# Designing a minibinder against a basic face of a transcriptional regulator

This site on the target, a transcriptional regulator, is crowded with arginines and lysines, interspersed with polar and hydrophobic residues. A binder has to accommodate both the charged tips of those side chains and their hydrocarbon stems, while paying for the water it displaces.

Target sequence, possibly a single domain: MSKPTDEEIIQVLRDHGNCMTYVVTHWLRDNYKGIKTNYVLRRLKKLEVEGKVKRVKSSYAVQICWEVVQ

Starting minibinder, 89 residues: HLSARERRRALQRRALERLIEIARRKGRRVPADALGAIDRDDEDFDPEIPDETLDEADLREMGVILLADVMEEMGDGEEDVQEAAAVLQ

This is the structural model for those sequences.
């Protein structure tokens, strides 16, 4: 099964604003029905290490909310 | 002590067991193999970001993510997910 590119993940955040990880996964499932949420988290972590996304405060205690670094 | 993979699995198990307890207390249907989601999540390996590179916040998030996936199988239970996720704080 194909997997979303890092650019597609970034585009979700551009299109829908700041999203928690599972919300990003939910949007990606429009085109990638079997995508696993922990796969998406690992890609977001990679993008964070590369300086392309950052974590922002969420209203939930544990959940990570992501934003594109401008 | 525990490896990074063992720590991730332990956090996921702790959160799922809490969610199952909450769902049963409220009379909600619990998927027959809810804990099996942990093993299915292990099948998705990414060599660029192995478990050893994840910090504590990442590991806790993996617990919450798995709860959200199981919640979709159970139907609406967002409050139950948030209550269960608190065990990971």
């Amino acid at each position: 099964m194909s997997k979303p590119t890092d650019e597609e993940i970034i585009q979700v955040l551009r299109d829908h604003g700041n999203c928690m990880t599972y919300v990003v996964t939910h949007w990606l499932r429009d085109n990638y029905k079997g995508i696993k949420t922990n796969y998406v988290l690992r890609r977001l972590k990679k993008l964070e290490v590369e300086g392309k996304v950052k974590r922002v405060k969420s209203s939930y205690a544990v959940q990570i909310c992501w934003e594109v670094v401008q | 002590h525990l490896s990074a993979r063992e720590r991730r699995r332990a956090l996921q198990r702790r959160a799922l067991e809490r969610l199952i307890e909450i769902a049963r207390r409220k009379g909600r249907r619990v998927p027959a193999d809810a804990l099996g989601a942990i093993d299915r999540d292990d099948e998705d390996f990414d060599p660029e970001i192995p478990d050893e590179t994840l910090d504590e916040a990442d590991l806790r998030e993996m617990g919450v993510i798995l709860l959200a996936d199981v919640m979709e199988e159970m139907g609406d239970g967002e409050e139950d997910v948030q209550e269960a996720a608190a065990v990971l704080q």

All structures and outcomes here are computed predictions, plausible but untested by experiment. Each candidate is made from the incumbent, the best design so far, and compared with it. Replacements are always in the binder.

## Q12H/D55T

Binder Q12 only grazes target N38, and loop residue D55 brushes target K45. The candidate ranks worse. It has no reliable binding pose, and such faint contacts do little to explain why.

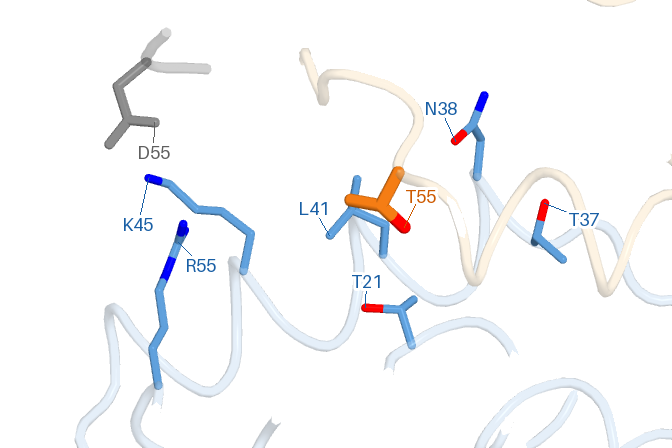
D55T overlaid on the earlier pose near target K45 and R55, with the old side chain gray, the new one orange and target residues blue. In every panel, a dashed line is a polar contact in that particular model; the description keeps to bonds found in a majority of the models.

## I49E

Binder I49, in a loop, lies against target R42, K45 and K46 and makes a backbone hydrogen bond to R42. Predicted affinity is lower, and the placement becomes uncertain. Despite their charge, these target residues probably offer a patch of hydrocarbon that suits a nonpolar partner.

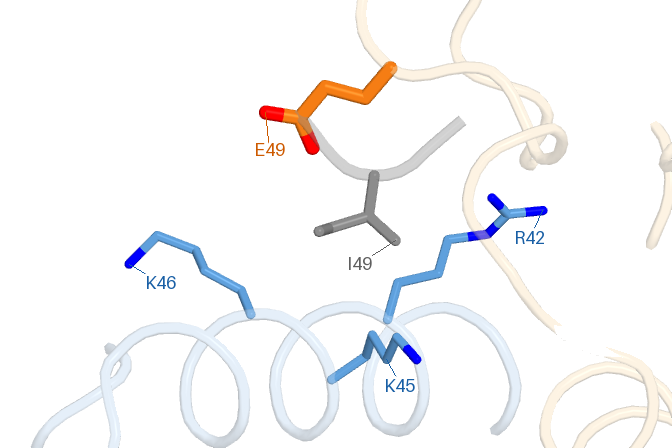
I49E overlaid on the earlier pose, with target R42, K45 and K46.

## D41H/Q89Y

In binder helix 2, D41 hydrogen-bonds to target N38, while terminal Q89 skims target V62. The ranking hardly moves, so the incumbent stays. Both new rings rest on those same partners, perhaps offsetting losses that include the salt bridge from binder E72 to target R29.

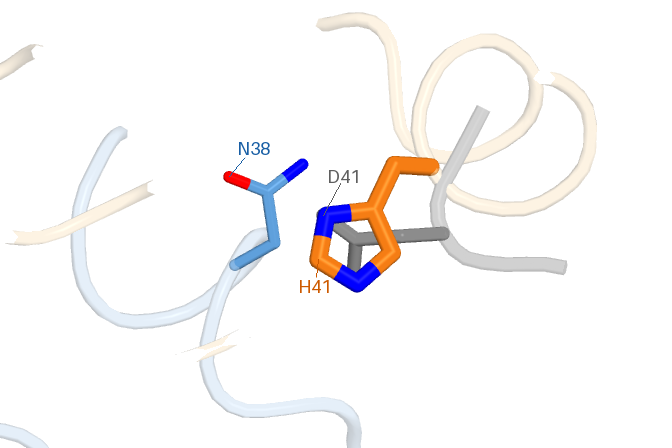
D41H beside target N38.

## D58N/I65V

Both positions lie in binder helix 3, where D58 forms salt bridges with target K45 and R55, and I65 contacts target T21, T37 and L41. This pair ranks far worse, with no dependable pose. Lost charge is a plausible cause, though the smaller valine may contribute.

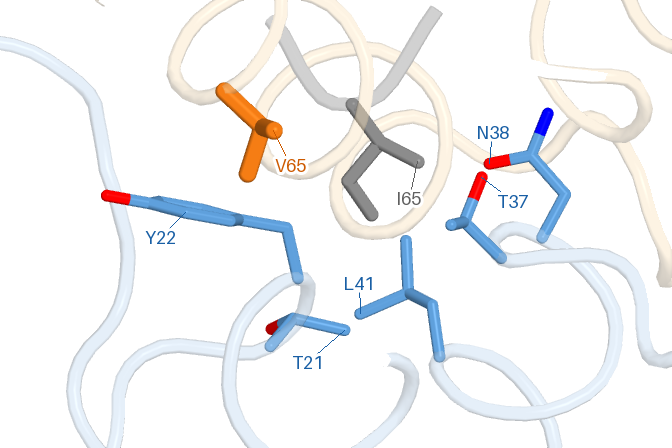
I65V overlaid on the earlier pose, with target T21, T37 and L41.

## R8I/T53I

R8 in binder helix 1 sits near the like charge of target R42, and loop residue T53 scarcely reaches target K45. Predicted affinity is essentially unchanged, and neither replacement is kept. Binder I53 now leans on K45 and I8 makes no lasting contact, but binder R9 approaches R42, so the repulsion may simply have moved.

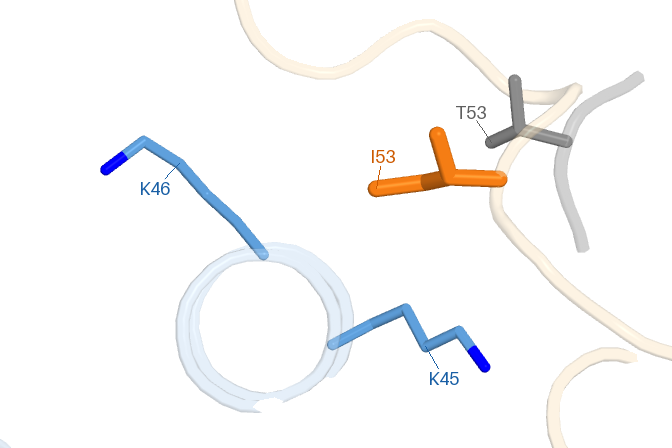
T53I with target K45 and K46.

## D51Y/D58K

Binder loop residue D51 pairs with target R42, as D58 does with target K45 and R55. The result is a much lower predicted affinity and no trustworthy pose. Removing both acids and putting a lysine among positive charges probably turns attraction into repulsion.

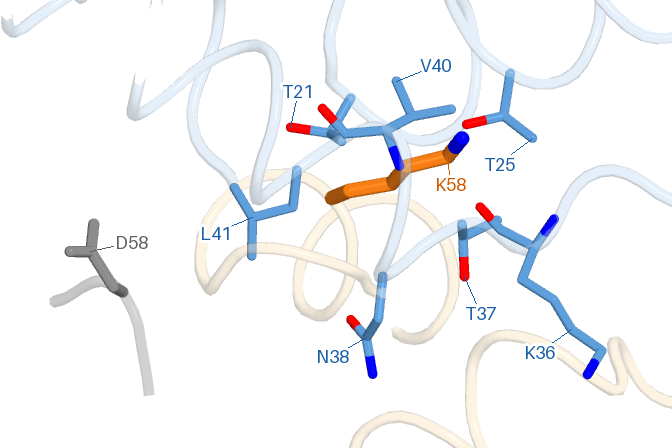
D58K overlaid on the earlier pose, with target T21, T37, N38 and L41.

## I49V/D58A

This trims binder I49, which lies on target R42, K45 and K46, and removes the acid bridging target K45 and R55. It ranks far worse and cannot be placed reliably. Every candidate lacking D58 drops sharply, which implicates that charge, although none changes it alone.

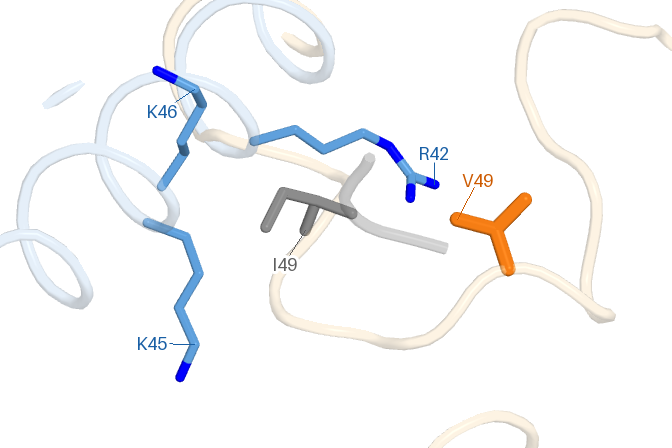
I49V overlaid on the earlier pose, with target R42, K45 and K46.

## M62W/Q82N

M62 in binder helix 3 nestles against target N38, L41 and R42, while Q82 in helix 4 grazes target Y60. Predicted affinity falls. No clear pose emerges, possibly because a rigid indole cannot fit where flexible methionine does.

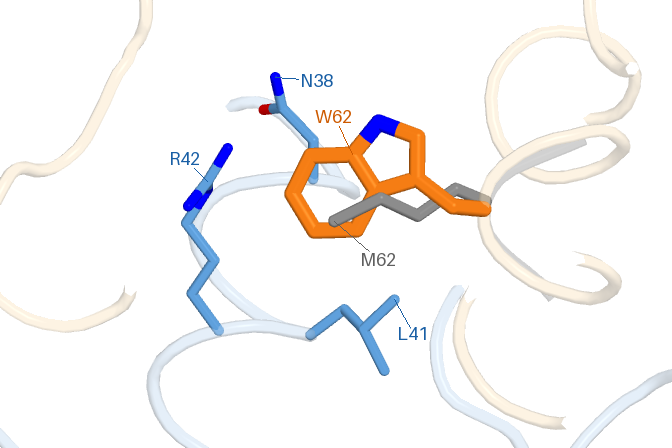
M62W with target N38, L41 and R42.

## E48V/Q82K

Binder loop residue E48 forms a salt bridge with target R43 and rests on K46, while Q82 lightly touches target Y60. The candidate ranks worse, its pose uncertain. Both replacements make the binder more positive, which likely suits this basic surface poorly.

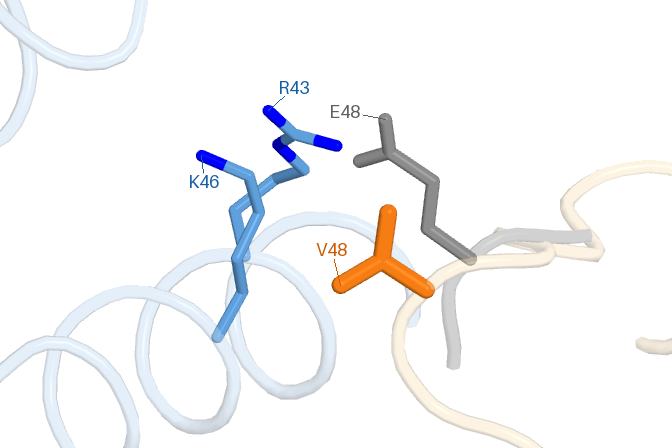
E48V with target R43 and K46.

## F45V/A68Y

Neither F45, in a binder loop, nor A68, in helix 3, touches the target consistently. Predicted affinity is much higher, and this becomes the incumbent.

Binder V45 now meets target R42, while Y68 lies against target Y22 and Q63 and hydrogen-bonds to Q63. Binder D46 also gains packing against target R42, and binder E78 a hydrogen bond to target Y22. Engaging two idle positions probably explains the gain, though their shares cannot be separated.

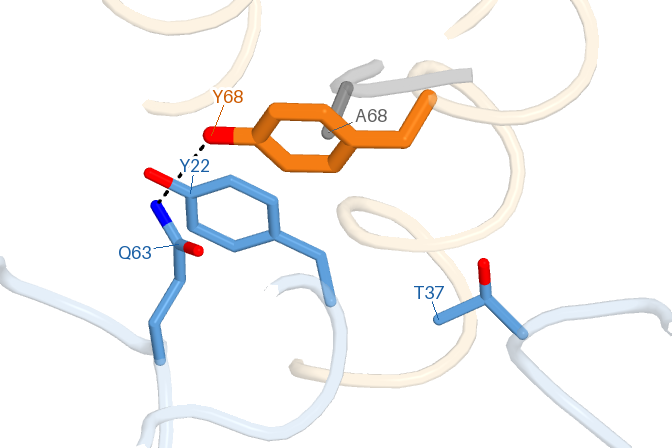
A68Y with target Y22, T37 and Q63.

## I65N

In the new incumbent, binder I65 touches target T37, N38 and L41. Asparagine ranks better and is carried forward. It keeps contact with T37 and N38 and adds a hydrogen bond to N38, which also gains one from the backbone of binder M62. A short polar side chain seems to match these polar neighbours better than a hydrocarbon does.

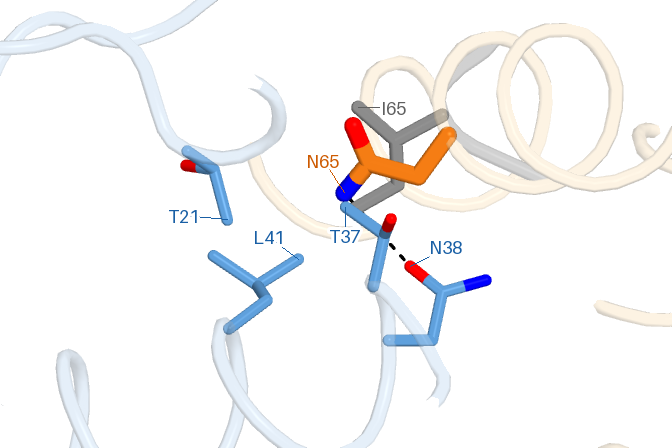
I65N with target T21, T37, N38 and L41.

## D55Y/N65K

Binder D55 brushes target K45 and R55, while N65 sits on target T37 and hydrogen-bonds to N38. The candidate ranks far worse. The binder adopts a different pose, with K65 reaching target S59 and Y60 and Y55 making no stable contact. A long cation may be unwelcome at the original site.

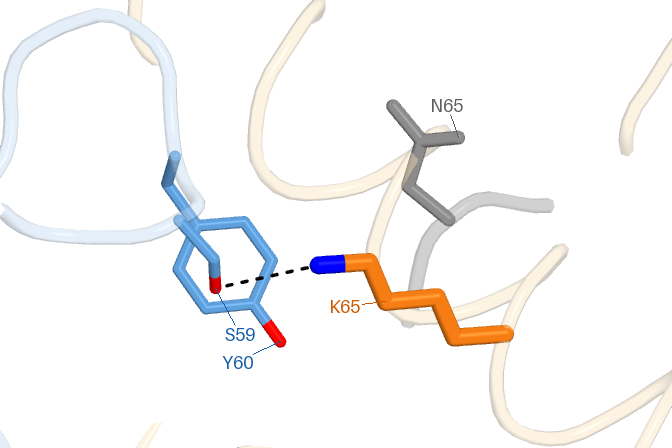
N65K with target S59 and Y60, the old binder overlaid on the new pose.

## D44Q/N65A

D44 in binder helix 2 pairs with target K3 and K36, and N65 hydrogen-bonds to target N38. Predicted affinity drops sharply. Binder Q44 only skims K36, and A65 touches target T37 and N38 without the hydrogen bond. Either polar loss could be responsible.

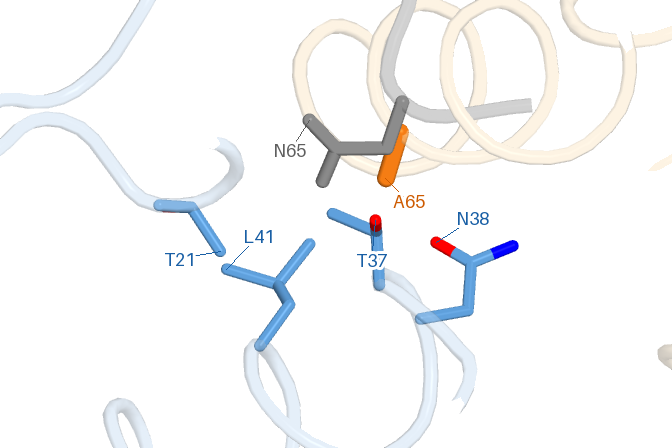
N65A with target T37 and N38.

## V45L

Binder V45 rests against target R42. Leucine ranks about level, so valine stays. Although larger, leucine hardly reaches R42, suggesting that this contact contributes little.

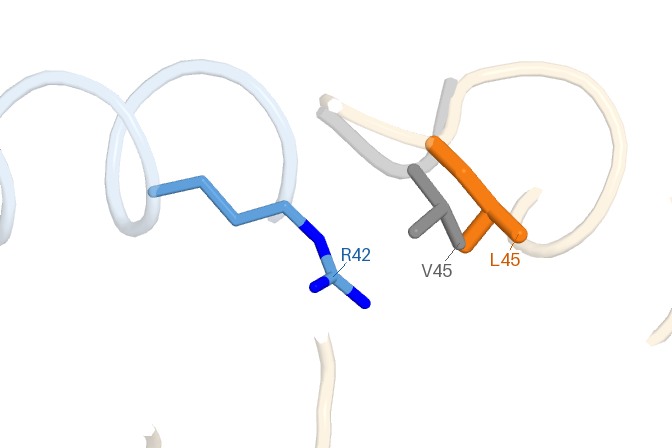
V45L beside target R42.

## V64F/N65M

In binder helix 3, V64 contacts target V62 and Q63, and N65 contacts target T37 and N38. Together the replacements rank far worse. Binder F64 retains only Q63, while M65 spreads over target T21, Y22 and T37 but leaves N38. Binder Y68 loses its hold on target Q63, so the added bulk may disturb neighbouring contacts.

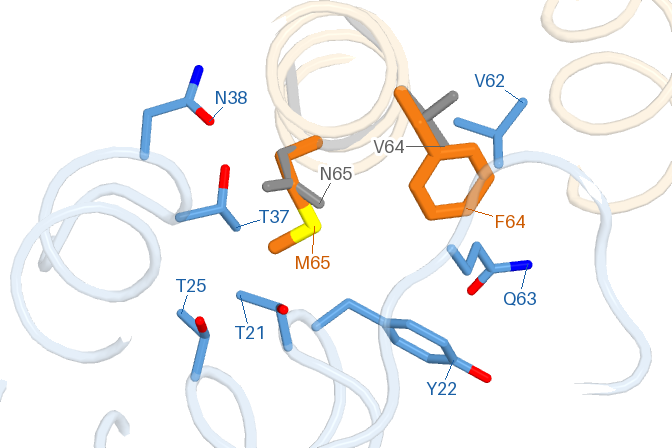
V64F/N65M with target T21, Y22, T37, N38, V62 and Q63.

## D41V/N65D

Binder D41 and N65 both hydrogen-bond to target N38. Predicted affinity is about the same, and the incumbent stands. Binder V41 lies against N38, and D65 against target T21 and T37. A new hydrogen bond from binder Q12 to N38 may help compensate for those lost.

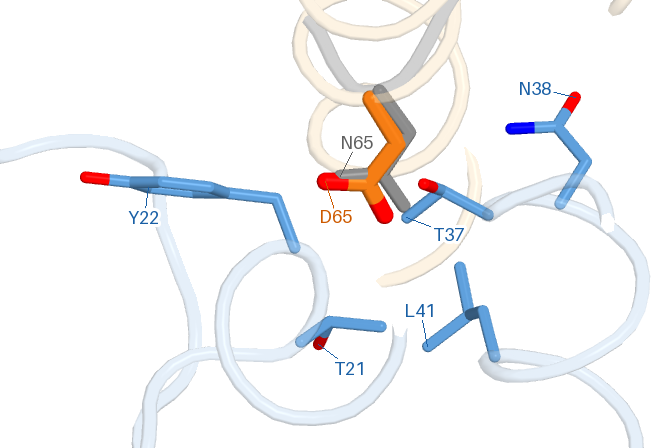
N65D with target T21, T37 and N38.

## I49S/D55W

Binder I49 covers target R42, K45 and K46, while D55 lies at the fringe of target K45 and R55. This candidate ranks far worse and lacks a convincing pose. Serine probably offers too little nonpolar surface, though the tryptophan may also interfere.

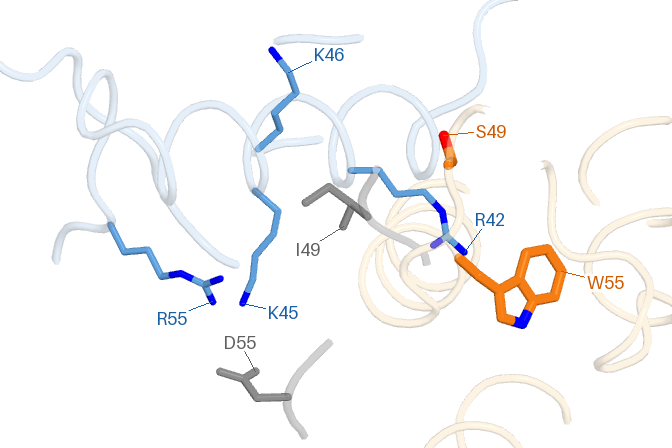
I49S/D55W overlaid on the earlier pose, with target R42, K45, K46 and R55.

## I49V/D76L

Binder I49 again starts against target R42, K45 and K46, whereas loop residue D76 has no persistent target contact. Predicted affinity is higher, and both replacements are kept.

Binder V49 preserves the backbone hydrogen bond to R42 and the packing against R42 and K45, while L76 stays out of contact. These contacts do not explain the gain. Valine's acceptability here does point toward D58A as the main problem in I49V/D58A.

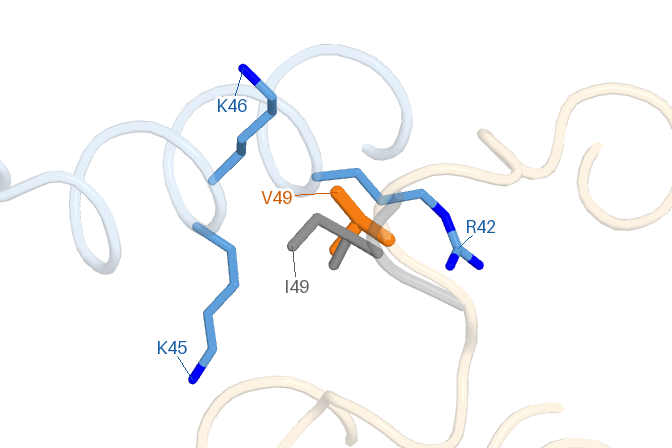
I49V with target R42, K45 and K46.

## What this target wants from a binder

The best design carries F45V/I49V/I65N/A68Y/D76L. It ranks far better than the start, with a confidently predicted interface.

Final sequence: HLSARERRRALQRRALERLIEIARRKGRRVPADALGAIDRDDEDVDPEVPDETLDEADLREMGVNLLYDVMEEMGLGEEDVQEAAAVLQ

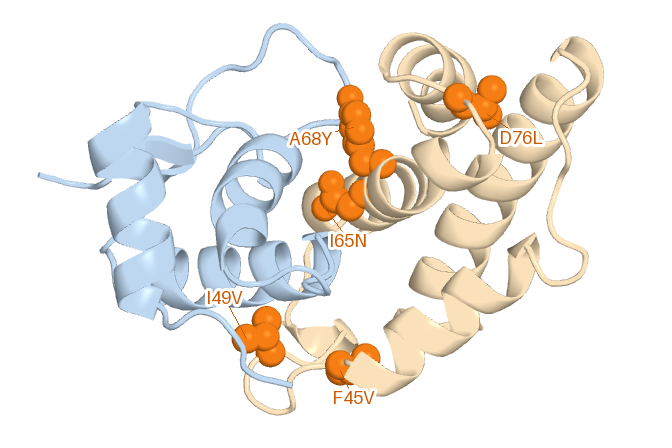
The final complex, with the target pale blue, the binder pale orange and side chains that differ from the start as orange spheres.

The predictions favor acids facing the target's positive charges, most clearly binder D58 opposite target K45 and R55. Binder D44 likewise meets target K3 and K36, binder D46 and E48 meet target R43, and binder D51 and D69 meet target R42 and R29, respectively.

Among these charges, they favor moderately sized nonpolar side chains on the binder: isoleucine or valine at 49, methionine at 62 and valine at 64. Position 65 does best with a short polar residue near target T37 and N38. Tyrosine at 68, reaching target Y22 and Q63, is favored alongside valine or leucine at 45.

They argue against removing the binder's acids at 44, 48, 51 or 58, making 49 polar, or adding bulk at 62, 64 or 65. Most of that evidence comes from paired replacements, so the overall pattern is firmer than the verdict on any single position.